# Shaping a nanobody against a bacterial adenylyltransferase

The target is a probable nicotinate-nucleotide adenylyltransferase from *Thermosipho melanesiensis*: MSLKNSLVIYGGSFNPPHNGHIIIAQLVREMFRFADFHVVTSSTPPHKKVDVSFKERFFLTKKAFEKVEGITVSDIEHRLGGVSYAINTIEYYEKKYSHIFFLVGEDALYSIEKWYRYEDILKKAHMLVYPRFKDELVYKKVERVLESLSNSIYILKLPLIQISSTVVRERAIKGLSLYGFVPQHIISYVEEIYGNR

The starting nanobody is: QVQLQESGGGLVQAGGSLRLSCAASGITISNQQMAWYRQTPGKQRERIAIITPDGSTYYVDSVKGRFTISRDDAKNTMYLQMNSLIPEDTAVYYCNLLSLTRDSLDRFWGRGTQVTVSS

Here is the predicted structure of the unmutated complex.
């Protein structure tokens, strides 16, 4: 099938976004000619100990990706309301696109069975998986998903990039430099939102 | 035209070994995701081994430790080394290629090769 009516969705909390997210998105955009590439900020914050709203995370995500051509930063999960479930985003876009690709780190497959209606996700979308760790637990999880006859998982040949939002948040709280961890043009915004003001 | 051709099947005694080959033409298999499936009469085709674009391999429990998937990019051929065969391994074996390129996602199947393991 042609990719010319396909959407790739890069979903996450982006709490905050960081250079690992930017590099992966840029590499995938360069490798494949998807019709559209949406970066989707989840509305439900995953980490309550840093009281960062959807509006703040969405602002940072838009700023972080603004210099990457061919990418749309979307608030669709917030506009749909309620808890951010990937299946709802997929069902919204399957009405507009012939093929939906969901871009995830391999660590997300470790918890894929905890995703609301994960079997429907695997039926409706192709999963593009980029490396995060070389980990036997992720390997065993991928095997189990493959035994469920999901034909929708494709493992990308991409470099390992080990930047995490947790490390960025910890550095911001401690007043350590964010240079090289997040895009330079968002450093002051991340410091204001996540730092000890 | 993309074609996948399996070979190396046949009759073998329990405890024996076979090596299946899947020769590809019309497409280069390097950096592609490929798999072996098998099917017994009256059952659905099951995926038993995968080799990913980066060369990582994954197996279902029933064959893990006995079967090894590999590929030779120079020969444009994927392999399945099958050791310690048991009668339950009797099936038609199919190779599969999932090709994600710059402009397309395509899935190709071979015609299958019969493996029969006698007790």

Numbering is sequential along each chain, not by an antibody scheme. The site spans the target's N-terminus, Phe32 and Arg33, strand residues Phe101 and His126, the helix from Tyr139 to Glu147, and the stretch from Ser150 to Lys157. All structures are predictions, and the verdicts on binding are computed from them, not measured.

## 1. Positions 102 and 105

What happens on mutating the binder's arginine 102 to glycine and leucine 105 to glutamine?

The variant ranks lower than the start, with no reliable pose. Arg102 paired backbones with target Arg33, and Leu105 lay against target Met1, Phe101 and His126. Added flexibility or lost hydrophobic contact could be responsible.

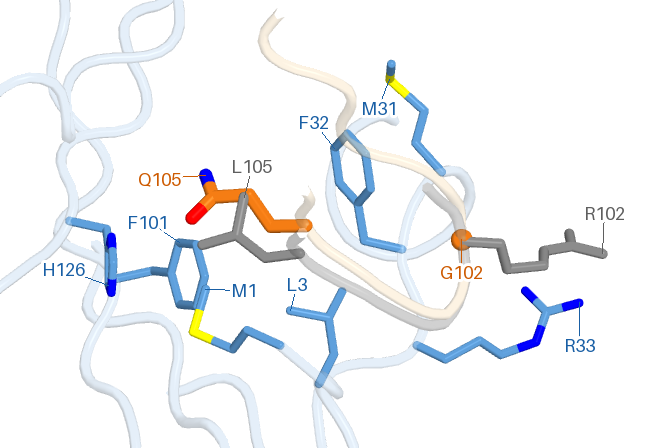
Arginine 102 to glycine and leucine 105 to glutamine near target Arg33 and Phe101, with old side chains gray, new ones orange and target residues blue. In every panel, a dashed line is a polar contact in that particular model; the text goes by what most predictions agree on, which may be fewer bonds.

## 2. Positions 98, 100 and 107

How do leucine 98 to phenylalanine, leucine 100 to isoleucine and arginine 107 to glycine fare?

The predicted effect is negative. Both leucines touched target Tyr154, and Arg107 hydrogen-bonded to target Asn151. The variant's placement is uncertain, so no single cause can be identified.

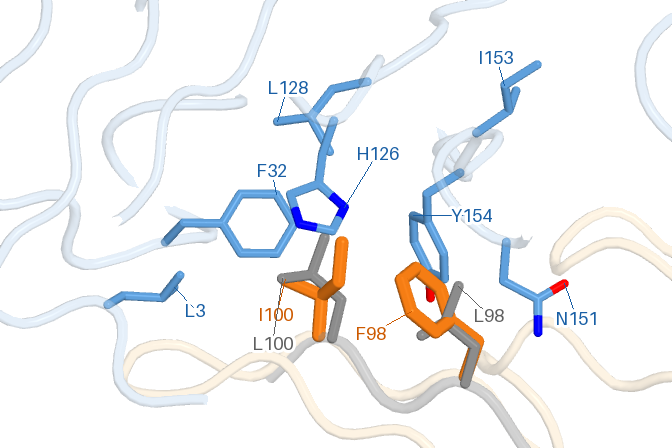
Leucine 98 to phenylalanine and leucine 100 to isoleucine near target Phe32 and Tyr154.

## 3. Positions 100 and 103

What follows from leucine 100 to glycine and aspartate 103 to leucine?

This variant scores far below the start and lacks a trustworthy pose. Glycine cannot replace Leu100's packing against target Leu3, Phe32 and Tyr154, though disturbing Asp103's backbone bond to Leu3 may also matter.

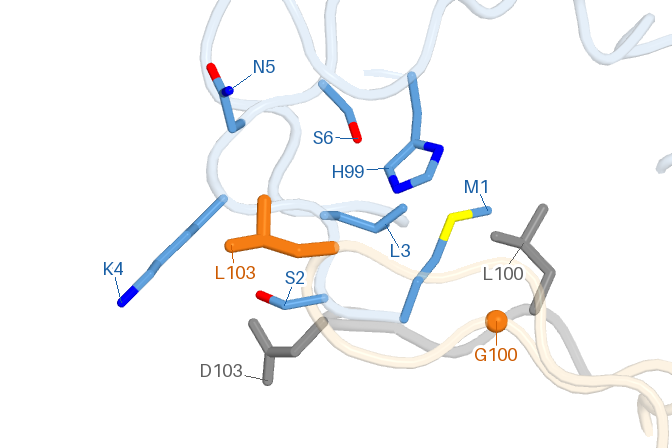
Leucine 100 to glycine and aspartate 103 to leucine, overlaid on the earlier pose near target Leu3 and Lys4.

## 4. Positions 56, 58 and 105

What about serine 56 to threonine, tyrosine 58 to serine and leucine 105 to phenylalanine?

The variant is expected to be a stronger binder and becomes the running best. Thr56 gains contact with target Tyr139, while Ser58 trades broad helix packing for a hydrogen bond to target Glu143. Phe105 keeps leucine's partners, and its ring may suit target Phe101 and His126. Two hydrogen bonds disappear elsewhere, and the credit cannot be divided.

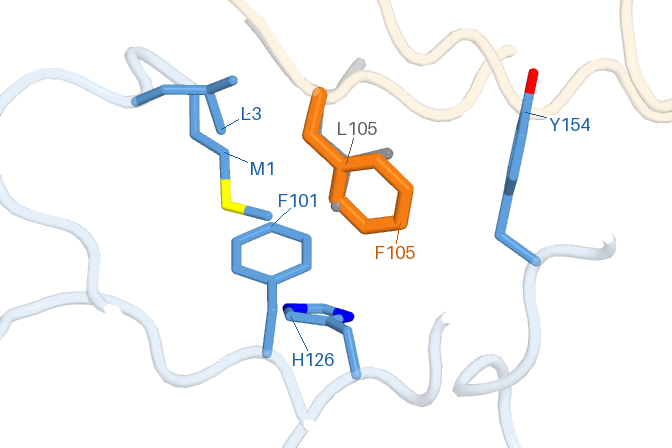
Leucine 105 to phenylalanine beside target Met1, Phe101 and His126.

## 5. Positions 54 and 98

How does the running best respond to aspartate 54 to isoleucine and leucine 98 to glutamine?

It ranks far higher, and both mutations carry forward. Asp54 touched only target Lys157, whereas Ile54 also reaches the hydrophobic Tyr139 and Ile155. Gln98 still lies against target Tyr154, and its amide adds a hydrogen bond to the target's Ile153 backbone, which leucine's side chain cannot make.

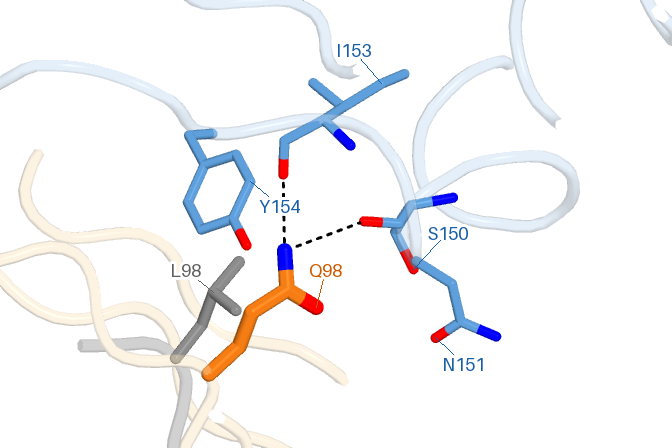
Leucine 98 to glutamine beside target Ile153 and Tyr154.

## 6. Positions 102, 105 and 106

What comes of arginine 102 to glutamine, phenylalanine 105 to tyrosine and aspartate 106 to glutamate?

They are expected to reduce affinity sharply, and no dependable pose emerges. Phe105 nestled among target Met1, Leu3, His99, Phe101 and His126, where a hydroxyl may fit poorly. Arg102's contact with target Arg33 and Asp106's hydrogen bond to Met1 are also at stake.

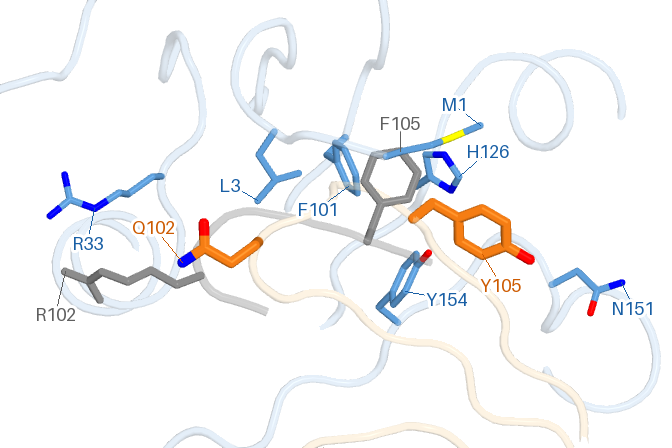
Arginine 102 to glutamine and phenylalanine 105 to tyrosine, overlaid on the earlier pose near target Arg33 and Phe101.

## 7. Positions 58 and 98

What if serine 58 returns to tyrosine and glutamine 98 to leucine?

The variant scores far below the running best. Tyr58 rests on the helix but lacks serine's hydrogen bonds to the target backbone at Glu143 and Glu147. Leu98 likewise loses the bond to target Ile153. Packing seems a poor substitute for these polar links.

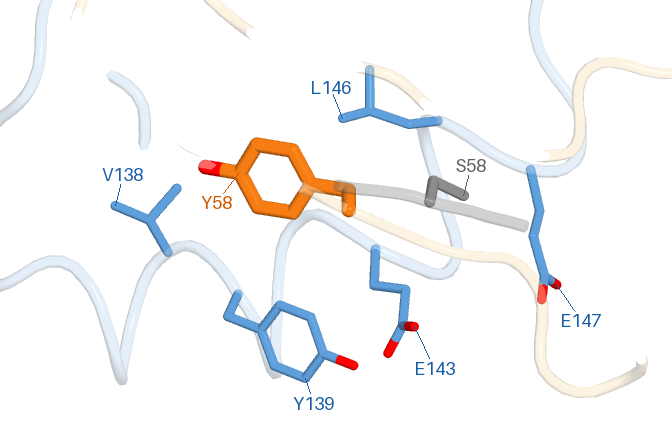
Serine 58 to tyrosine beside target Tyr139, Glu143 and Leu146.

## 8. Positions 100, 105 and 107

Where do leucine 100 to tyrosine, phenylalanine 105 to methionine and arginine 107 to lysine lead?

The predicted effect is strongly negative, with the pose left unresolved. Tyrosine may crowd the space by target Phe32, methionine lacks a ring to lay against target Phe101, and lysine may miss arginine's hydrogen bond to target Asn151.

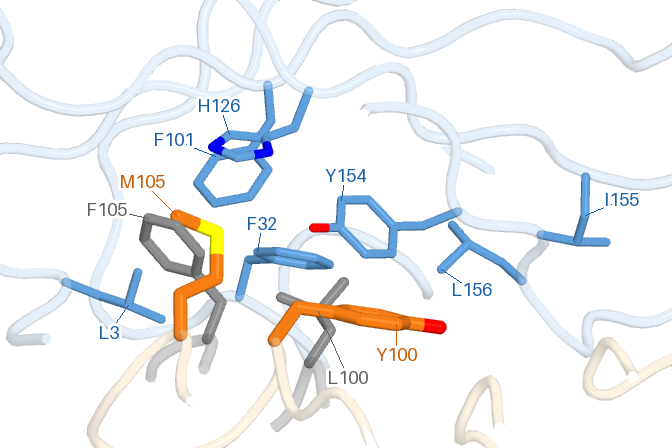
Leucine 100 to tyrosine and phenylalanine 105 to methionine near target Phe32, Phe101 and Tyr154.

## 9. Positions 56 and 102

How do threonine 56 to isoleucine and arginine 102 to tryptophan compare with the running best?

A much weaker binder is expected. Thr56 touched target Tyr139 and Leu146, and Arg102 lay along target Arg33. Removing that like-charge pairing might seem helpful, but without a credible pose the contacts cannot explain the result.

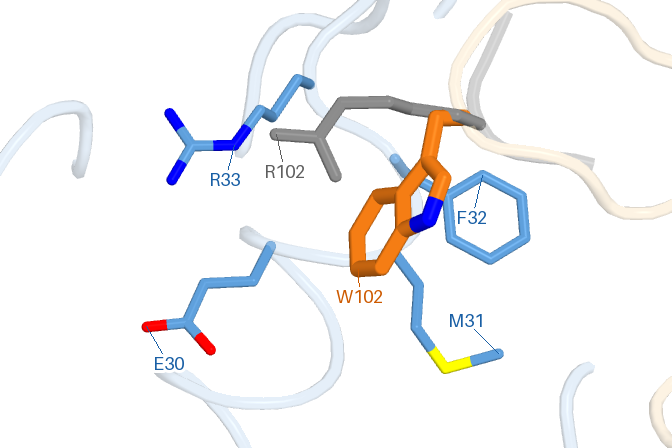
Arginine 102 to tryptophan near target Phe32 and Arg33.

## 10. Positions 59, 100 and 103

What is the effect of tyrosine 59 to phenylalanine, leucine 100 to isoleucine and aspartate 103 to glutamate?

The variant ranks far lower. Position 59 only grazes the target either way, while Ile100 swaps target Leu3 for Met31. Glu103 touches target Phe34 but loses aspartate's backbone bond to Leu3 and salt bridge to Arg33. Binder Gln98 and Arg102 also lose hydrogen bonds, suggesting that CDR3 shifts.

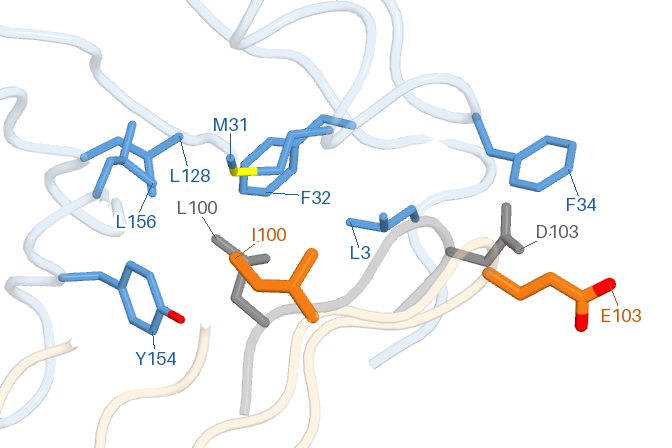
Leucine 100 to isoleucine and aspartate 103 to glutamate near target Leu3, Phe32 and Phe34.

## 11. Positions 56, 58 and 105

What results from threonine 56 to serine, serine 58 to phenylalanine and phenylalanine 105 to leucine?

Predicted affinity falls steeply. Ser56 loses target Leu146 and only brushes Tyr139, and Phe58 gives up serine's hydrogen bonds to the helix. Leu105 reaches target Tyr154 but loses Leu3 and His99. Binder Gln98's bond to Ile153 also disappears.

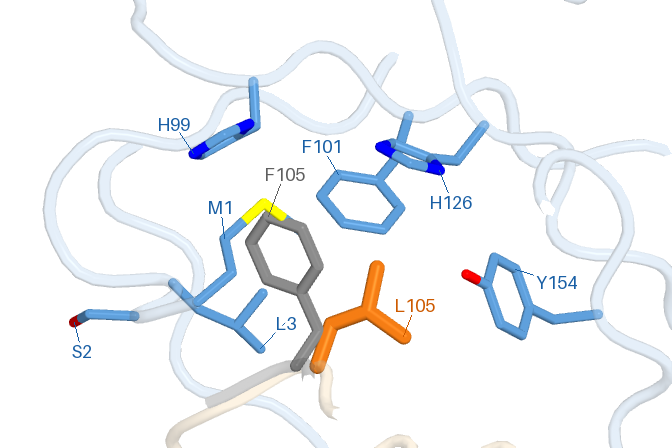
Phenylalanine 105 to leucine among target Leu3, His99, Phe101 and His126.

## 12. Positions 53 and 106

How do proline 53 to tryptophan and aspartate 106 to methionine perform?

They score far below the running best. Trp53 replaces proline's packing on target Ile155 with a hydrogen bond to its backbone and contacts with Leu156 and Lys157. However, binder Ile54 loses Ile155 and Lys157, perhaps displaced by the large ring. Met106 also forfeits the hydrogen bond to target Met1.

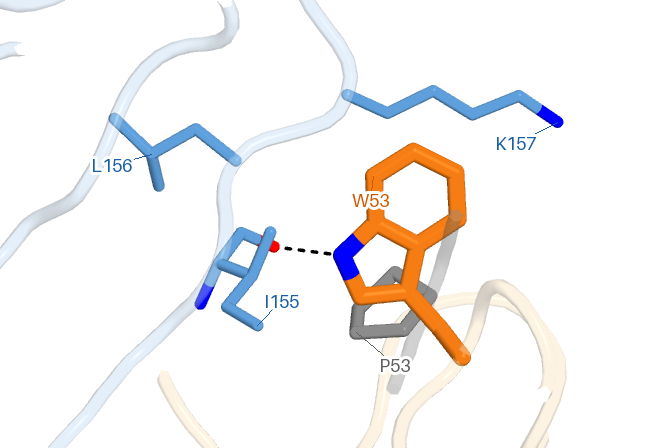
Proline 53 to tryptophan beside target Ile155, Leu156 and Lys157.

## 13. Positions 98 and 99

What happens with glutamine 98 to leucine and serine 99 to alanine?

The predicted effect is large and negative. Leu98 keeps contact with target Tyr154 but cannot bond to Ile153. Ser99 hardly met the target and alanine makes no stable contact, so the lost glutamine hydrogen bond is the likelier cause.

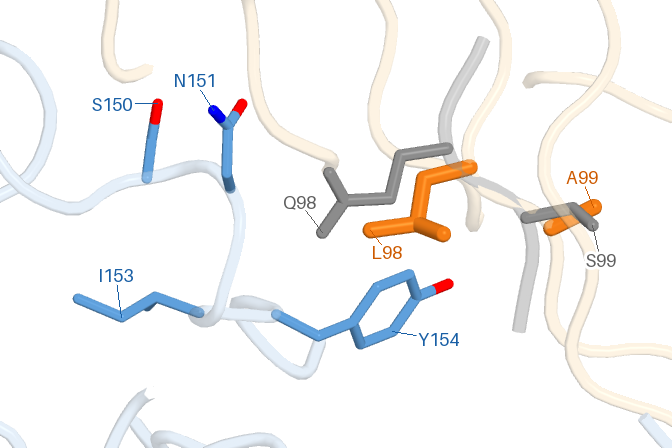
Glutamine 98 to leucine and serine 99 to alanine near target Ile153 and Tyr154.

## 14. Positions 58 and 100

What about serine 58 to leucine and leucine 100 to isoleucine?

The variant ranks far lower and cannot be placed with confidence. Leucine lacks the hydroxyl that Ser58 offered the target helix, and isoleucine's earlier branch point may fit less well between target Leu3, Phe32 and Tyr154.

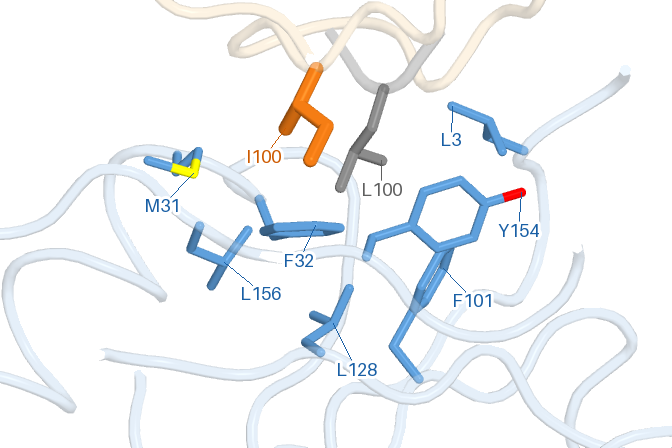
Leucine 100 to isoleucine among target Leu3, Phe32 and Tyr154.

## 15. Positions 52, 59 and 101

How do threonine 52 to asparagine, tyrosine 59 to methionine and threonine 101 to serine turn out?

They are expected to reduce affinity. Asn52 still touches target Ile155, Met59 loses a faint helix contact, and Ser101 remains peripheral. These small differences do not clearly explain the drop.

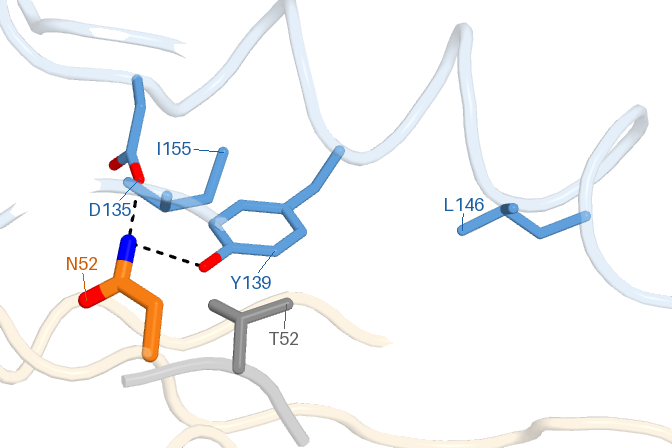
Threonine 52 to asparagine near target Tyr139 and Ile155.

## What this target wants

The overall best is variant 5, which carries Ile54, Thr56, Ser58, Gln98 and Phe105. It ranks far above the start, with a moderately confident predicted interface: QVQLQESGGGLVQAGGSLRLSCAASGITISNQQMAWYRQTPGKQRERIAIITPIGTTSYVDSVKGRFTISRDDAKNTMYLQMNSLIPEDTAVYYCNLQSLTRDSFDRFWGRGTQVTVSS

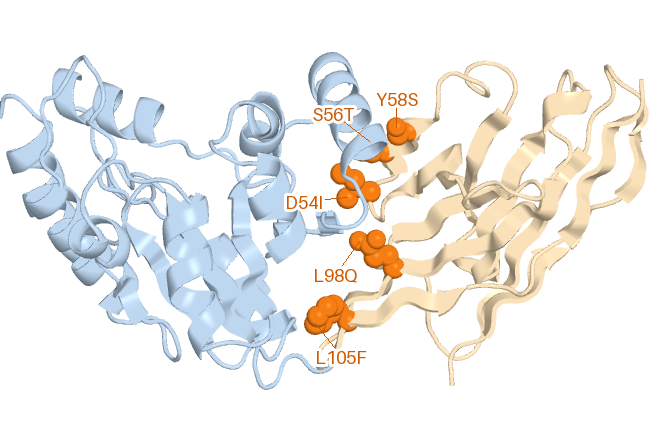
The final complex, with the target pale blue, the binder pale orange and the changed side chains as orange spheres.

Mutations were always combined, so single-position preferences are inferences. In CDR2, the predictions favor hydrophobic Ile54 against target Tyr139 and Ile155, Thr56 against Tyr139 and Leu146, and a small hydrogen-bonding Ser58 at the helix. In CDR3, they favor Gln98's amide at the target's Ile153 backbone, Leu100 among Leu3, Phe32 and Tyr154, and aromatic Phe105 by Phe101 and His126. They also favor keeping binder Arg102 and Asp103 at target Arg33, Asp106 at Met1, and Arg107 at Asn151.

They argue against bulk at binder positions 53 and 58, purely hydrophobic side chains at 98, and even conservative swaps at 100 or 103.